Biochemist: Which surface does this nanobody cover? The target is an ATP cone domain-containing protein from Eubacteriales.

Target sequence: MKVTKRDGRIQDFDKNKIKVSIMRASDDAKIPLNTSDIENITDSILKEMPEKDVVEVIEIHKVAIKVLKDFGFNKIALLFDEASSLT

Starting nanobody: QVQLQESGGGLVQAGGSLRLSCAASGRTDSIFAMGWFRQAPGKEREFVATIIWSASLTYYTDSVKGRFTISRDNAKNTVYLQMNSLKPDDTAVYYCAALTEKGNLLSYPENYLYWGQGTQVTVSS

Folding the sequences together gives this model.
């Protein structure tokens, strides 16, 4: 799967970028997710992704926010959203 | 109040499979997540897997990923644990549990308000 960045560049999807962003948001929310939590959330994000060869980064972020909310982590979802809008 | 009833436990040889069921009744509209814990003799109760009720999102402990699958049947208020490639280390009493509050970490048994009575799973070598 490839990702279209906001500036139009196309890159390979990097799962670790999503994990780091979630981990940072959970630390900022003071809800310390462990490695297993982050792996399970990330796996759910990948499962919910549209079946496309190329996906826009905004679509990935929208799925991640929805998954975080569905897990009940509304504060983490908010902080993830705020951080992702700067990139 | 939520009542939980497990079934499907038993004796199976290593490499085999079992499917556990947990039927929920009562105020099932209050359930946020429902899942499974297990307890081997002399050990503390440990997390196995849970499913988010409304979104069908799943969460597994590392030692069962790829071997166990949690799923649900909305029409029957029932959660299933399909256990494949069973190992002697999987031998335990398996408990169904329900969590009613959002925002709680899913792997901690103290966050689950309702519990079943348990079903024995024994894996022989």
């Amino acid at each position: 799967m490839k990702v279209t960045k906001r500036d139009g560049r196309i890159q390979d999807f990097d799962k670790n970028k999503i994990k780091v962003s979630i981990m940072r948001a959970s630390d900022d929310a003071k809800i310390p997710l462990n490695t297993s939590d982050i792996e399970n959330i990330t796996d759910s994000i990948l499962k919910e992704m549209p079946e496309k060869d190329v996906v826009e980064v905004i679509e990935i972020h929208k799925v991640a926010i929805k998954v975080l909310k569905d897990f009940g982590f509304n504060k983490i979802a908010l902080l993830f959203d705020e951080a992702s809008s700067l990139t | 109040q939520v009542q939980l009833q497990e079934s499907g436990g038993g004796l199976v040889q290593a490499g085999g499979s079992l499917r556990l069921s947990c039927a929920a009744s009562g105020r099932t509209d209050s359930i946020f997540a429902m899942g499974w814990f297990r307890q081997a003799p002399g050990k503390e109760r440990e997390f196995v897997a849970t499913i988010i009720w409304s979104a069908s999102l799943t969460y597994y402990t590392d030692s069962v990923k790829g071997r166990f699958t949690i799923s649900r049947d909305n029409a029957k208020n029932t959660v299933y644990l399909q256990m494949n490639s069973l190992k002697p280390d999987d031998t335990a009493v398996y408990y169904c549990a329900a969590l009613t509050e959002k925002g709680n970490l899913l792997s901690y048994p103290e966050n689950y308000l309702y519990w079943g009575q348990g079903t024995q799973v024994t894996v022989s070598s």

Structural biologist: Mostly helical surface: the target's polar D37, N40 and D43, and a largely hydrophobic patch from V67 through D70 and F71 into the G72–F73 loop. All structures and binding outcomes here are computed, not measured. Numbering runs sequentially along each chain.

Biochemist: In the binder, CDR2's L57 rests on target V67, D70 and F71, while CDR3's N104 grazes F73. Does L57→I/N104→L favour binding?

Structural biologist: It is predicted to disfavour it strongly, and no reliable pose emerges. Isoleucine's early branching may fit poorly, but the substitutions can't be separated.

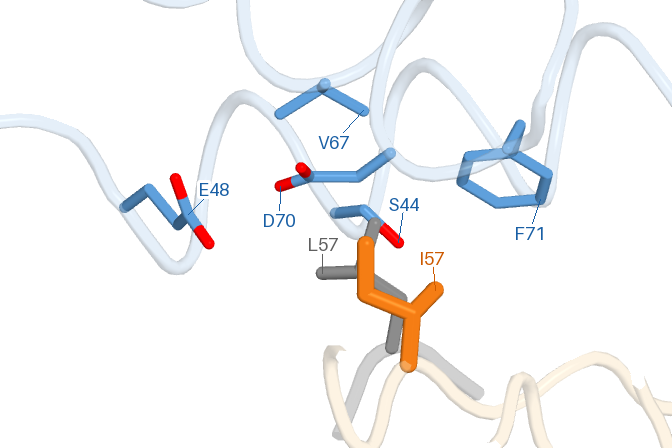
L57→I near target V67, D70 and F71, with the old side chain gray, the new orange and target residues blue. Throughout, dashed lines are the polar contacts of just the one model drawn; the text goes by what most predictions agree on, which may be fewer bonds.

Biochemist: Binder Y59 hydrogen-bonds to target D37 and lies against N40 and F71; G103 makes a backbone bond with target G72. Does Y59→L/G103→L reduce affinity?

Structural biologist: Yes, predicted affinity falls sharply, with no dependable placement. Leucine lacks tyrosine's hydroxyl, and could also crowd the CDR3 loop at 103.

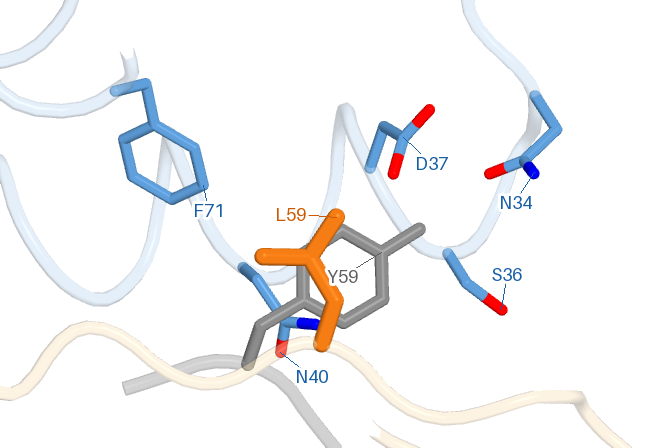
Y59→L near target D37, N40 and F71.

Biochemist: CDR2's I52 touches target F71. Is binding lower or higher after I52→L/Y59→L?

Structural biologist: Much lower in the prediction, and the pose is unresolved. Losing Y59 is a shared suspect, though I52 may matter too.

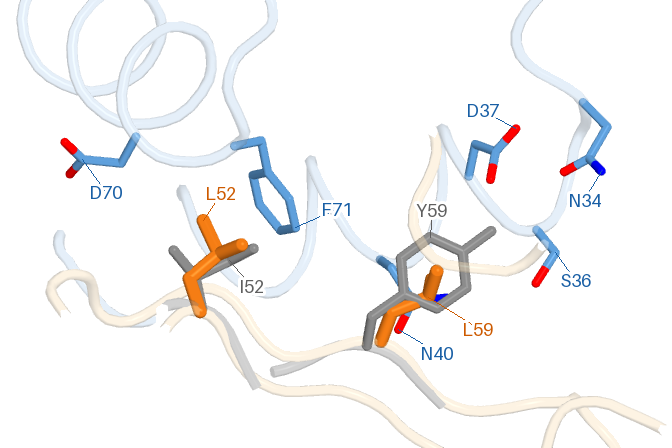
I52→L/Y59→L near target D37, N40 and F71.

Biochemist: At those same positions, is I52→V/Y59→E an improvement or a liability?

Structural biologist: A major predicted liability, without a convincing complex. Glutamate might repel target D37, and valine offers F71 less surface.

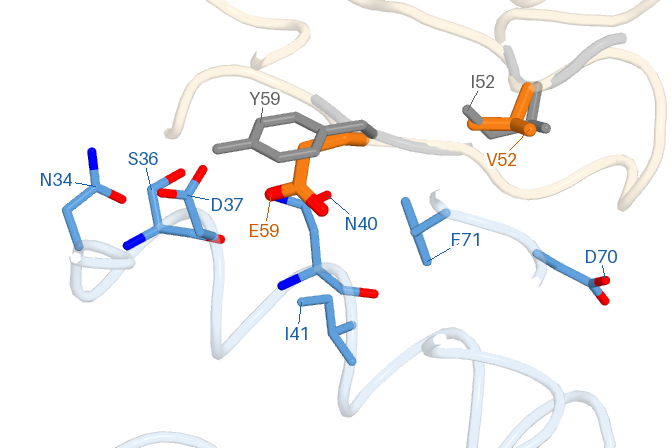
I52→V/Y59→E near target D37, N40 and F71.

Biochemist: How would N104→M alone, at that glancing contact with target F73, change engagement?

Structural biologist: It strengthens modelled engagement and becomes the running best. Methionine still only brushes F73, so the contacts don't explain the gain.

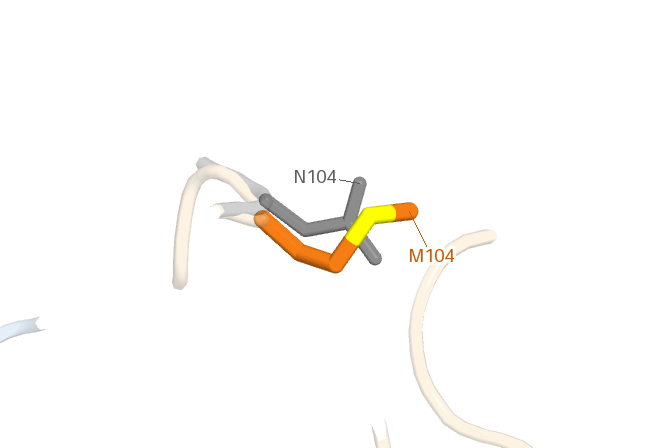
N104→M, with no target residue close enough to draw.

Biochemist: Binder F32, in CDR1, touches target F71, A55 touches D70, T100 has no steady partner, and M104 skims F73. What is the impact of F32→H/A55→R/T100→V/M104→L?

Structural biologist: Positive, by prediction, and all four carry forward. The pose shifts: H32 hydrogen-bonds to target D70's backbone, and R55 forms salt bridges with E48 and D70, despite nearby K66. V100 stays uninvolved, and L104 grazes F71 and G72. The new polar pairings plausibly help, but none is tested separately.

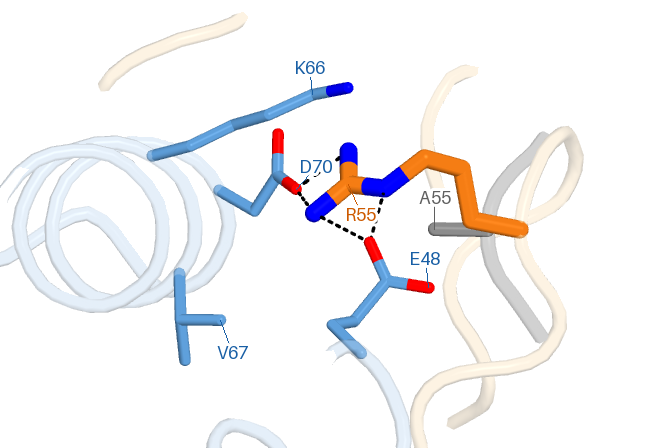
A55→R among target E48, K66, V67 and D70.

Biochemist: Does R55→V/L106→Q favour binding? It replaces that arginine and a CDR3 leucine lying against target F71.

Structural biologist: The model strongly disfavours it and finds no trustworthy pose. Valine cannot form salt bridges, and polar glutamine probably suits F71 poorly.

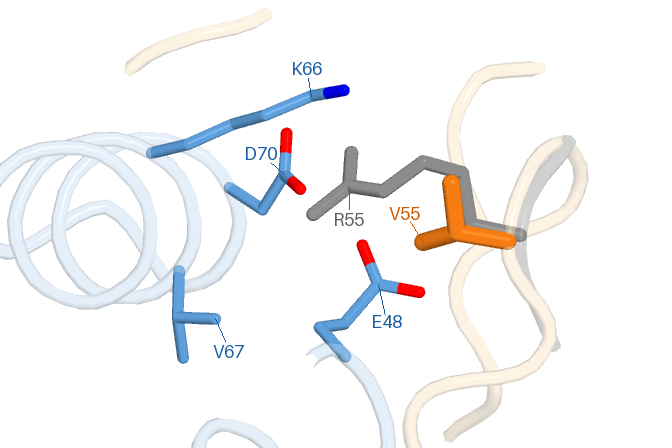
R55→V near target E48, K66 and D70.

Biochemist: Binder H32 bonds to target D70, S56's backbone to K47, and Y59 to D37; L105 covers G72 and F73. Does H32→Y/S56→E/Y59→H/L105→Y reduce affinity?

Structural biologist: Yes, greatly, as computed, leaving the placement uncertain. With four contacts altered together, no single cause can be assigned.

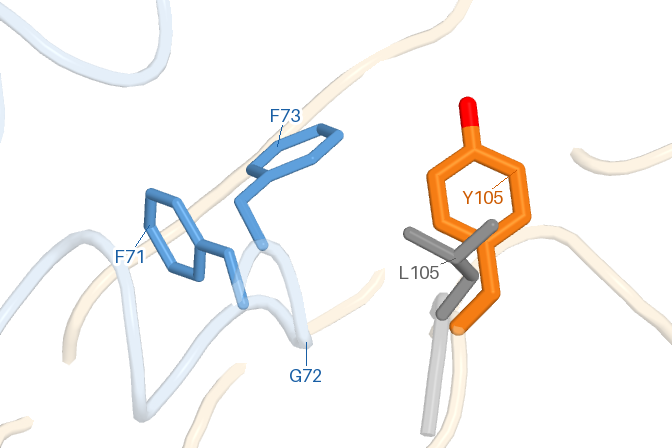
L105→Y beside target F71, G72 and F73.

Biochemist: Y59 now touches target F73 as well as N40 and F71, and G103's backbone bonds to N74. Is binding lower or higher after Y59→E/G103→L?

Structural biologist: Far lower, the model suggests, with no settled pose. Losing the aromatic ring, glycine's flexibility, or both could be responsible.

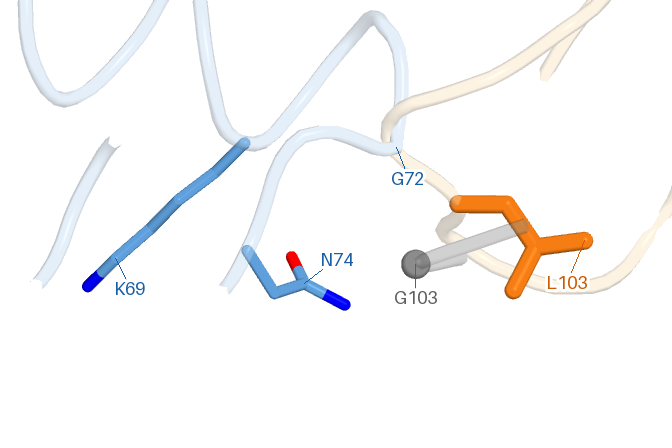
G103→L near target K69, G72 and N74.

Biochemist: CDR3's Y108 and L113 have no steady target contact. Is Y108→I/L113→D an improvement or a liability?

Structural biologist: A predicted improvement, giving a new running best. Neither replacement gains a lasting contact, so any effect is presumably indirect.

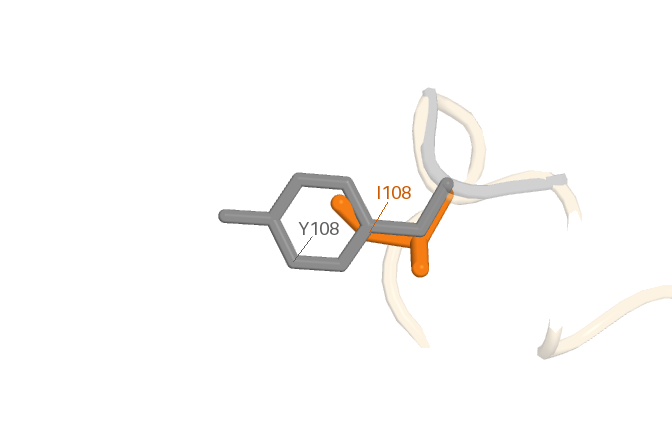
Y108→I, with no target residue close enough to draw.

Biochemist: How would Y59→H alone change engagement, given tyrosine's contacts with target D37, N40, F71 and F73?

Structural biologist: It weakens predicted engagement drastically, and no credible complex forms. This isolates Y59. The shorter histidine probably cannot both reach D37 and cover the phenylalanines.

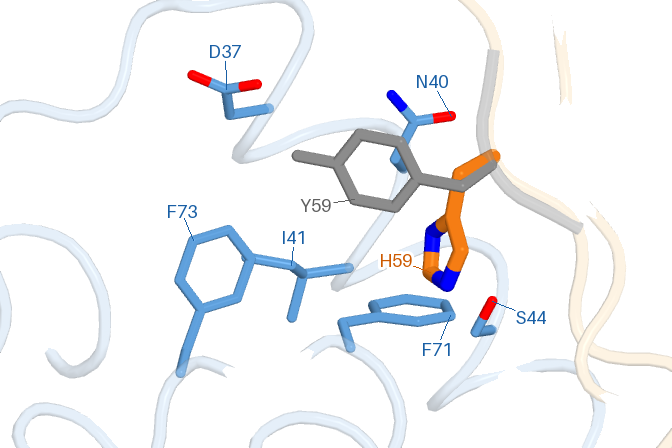
Y59→H near target D37, N40, F71 and F73.

Biochemist: What about H32→L/Y59→G/G103→V/L106→Y, at the binder's contacts with target D70, D37, N74 and F71 respectively?

Structural biologist: Very negative, most likely; the model can't place it reliably. Removing Y59's side chain might suffice, so we learn little about the others.

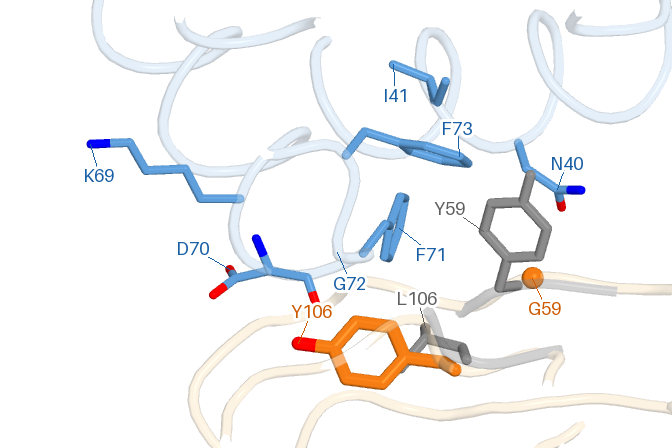
Y59→G and L106→Y near target N40, F71 and F73.

Biochemist: CDR3's K102 has no stable partner on the target. Does K102→G favour or disfavour binding?

Structural biologist: Neither, in the prediction, so the running best stands. Glycine makes no steady contact either, and the lysine seems dispensable.

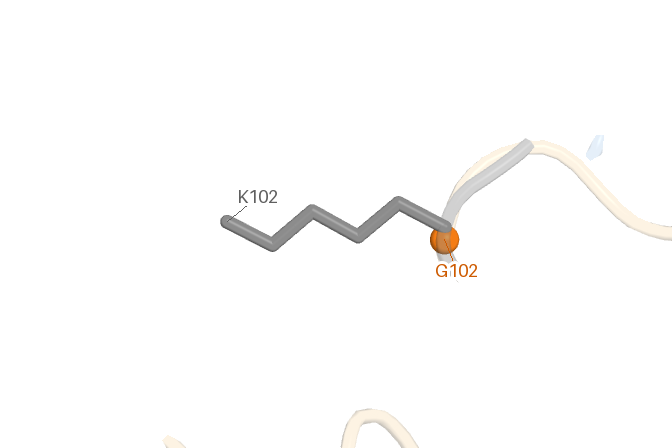
K102→G, with no target residue close enough to draw.

Biochemist: Binder L105 sits against target G72 and F73. Does L105→S reduce affinity?

Structural biologist: Yes, expected affinity drops steeply. The pose shifts, serine hydrogen-bonds to target D37, and H32's bond moves from D70's backbone to F71's. The new bond apparently cannot replace leucine's hydrophobic packing.

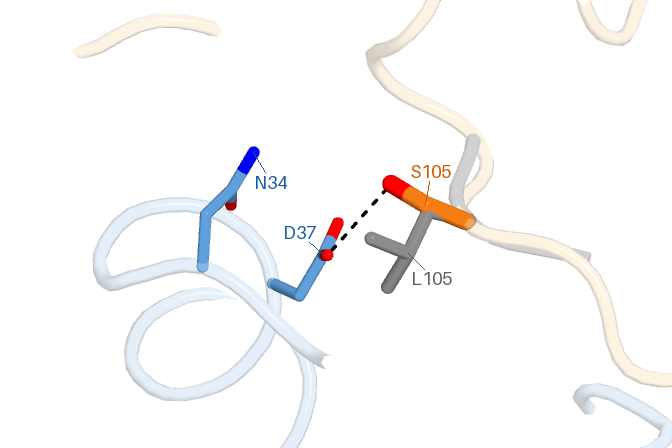
L105→S near target N34 and D37.

Biochemist: Binder S56 bonds to target K47 through its backbone, while K102 has no steady contact. Is binding lower or higher after S56→G/K102→G?

Structural biologist: Predicted binding is lower, although the backbone bond survives. Since K102→G alone is neutral, S56→G is the likelier cause, perhaps by loosening CDR2.

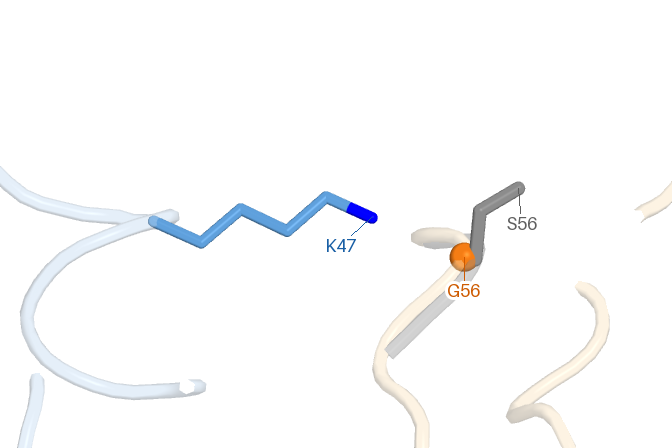
S56→G beside target K47.

Biochemist: CDR3's L99 also lacks a steady contact. Is L99→A/K102→G an improvement or a liability?

Structural biologist: It improves computed binding, and both substitutions join the running best. Neither engages the target, but binder L57 loses F71 and gains K47, T58's backbone bonds to S44, and K65 meets N40. Given K102→G's neutrality, L99→A probably drives this, perhaps by letting the loops resettle.

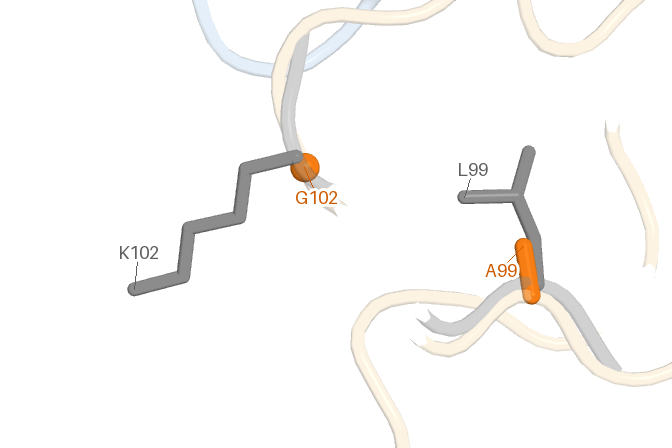
L99→A/K102→G, with no target residue close enough to draw.

Biochemist: Binder I52 now touches target D70 and F71, and L57 lies along S44, K47 and E48. How would I52→V/L57→S change engagement?

Structural biologist: It weakens it severely in the model, leaving no clear pose. Both side chains shrink, which could cost packing at either site.

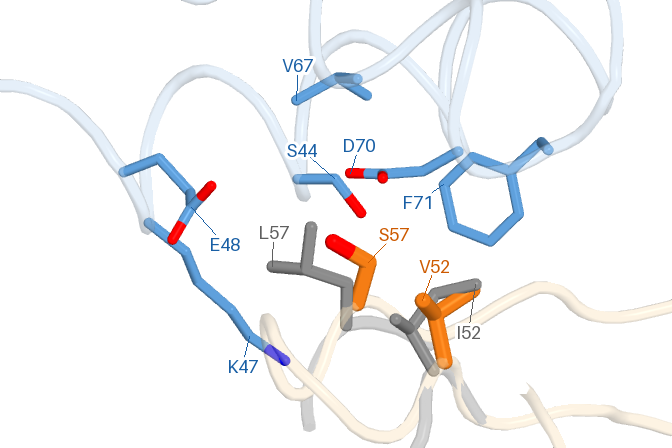
I52→V/L57→S near target S44, K47, E48, D70 and F71.

Biochemist: And the impact of H32→M, where histidine touches target D70 and bonds to its backbone?

Structural biologist: Strongly negative, most likely, with no reliable complex predicted. Methionine cannot donate that hydrogen bond, which this pose may depend on.

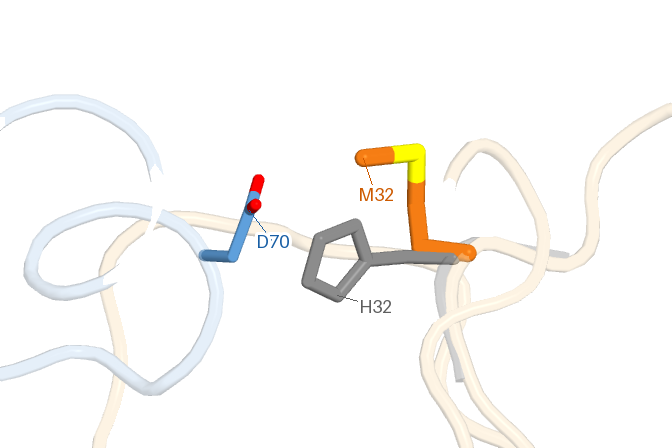
H32→M beside target D70.

Biochemist: Which design comes out best overall?

Structural biologist: The one carrying F32→H/A55→R/L99→A/T100→V/K102→G/N104→L/Y108→I/L113→D. It is predicted to bind far better than the start, though confidence in its interface is only moderate.

Final sequence: QVQLQESGGGLVQAGGSLRLSCAASGRTDSIHAMGWFRQAPGKEREFVATIIWSRSLTYYTDSVKGRFTISRDNAKNTVYLQMNSLKPDDTAVYYCAAAVEGGLLLSIPENYDYWGQGTQVTVSS

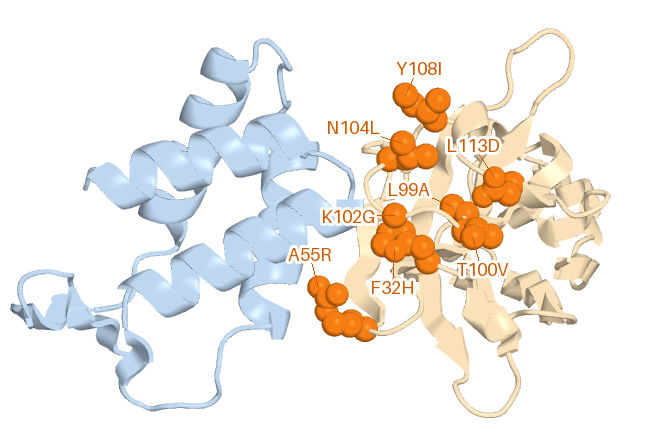
The final complex, with the target pale blue, the binder pale orange and side chains differing from the start as orange spheres.

Biochemist: So what does this target want from a binder?

Structural biologist: The predictions favour hydrophobic cover over its F71–F73 patch, bordered by polar partners. Single substitutions support three binder residues: tyrosine at 59, reaching target D37 while covering N40, F71 and F73; leucine at 105, against G72 and F73; and histidine at 32, bonding to D70's backbone.

Combined substitutions suggest, less firmly, keeping arginine at 55 for target E48 and D70, aliphatic bulk at 52, 57 and 106, serine at 56 and glycine at 103. Binder K65 keeps its salt bridge to target D43, though it is never varied. The predictions argue against replacing Y59, trading L105's packing for a small polar group, or removing H32's hydrogen bond. They leave most room for change at CDR3 positions with little direct contact.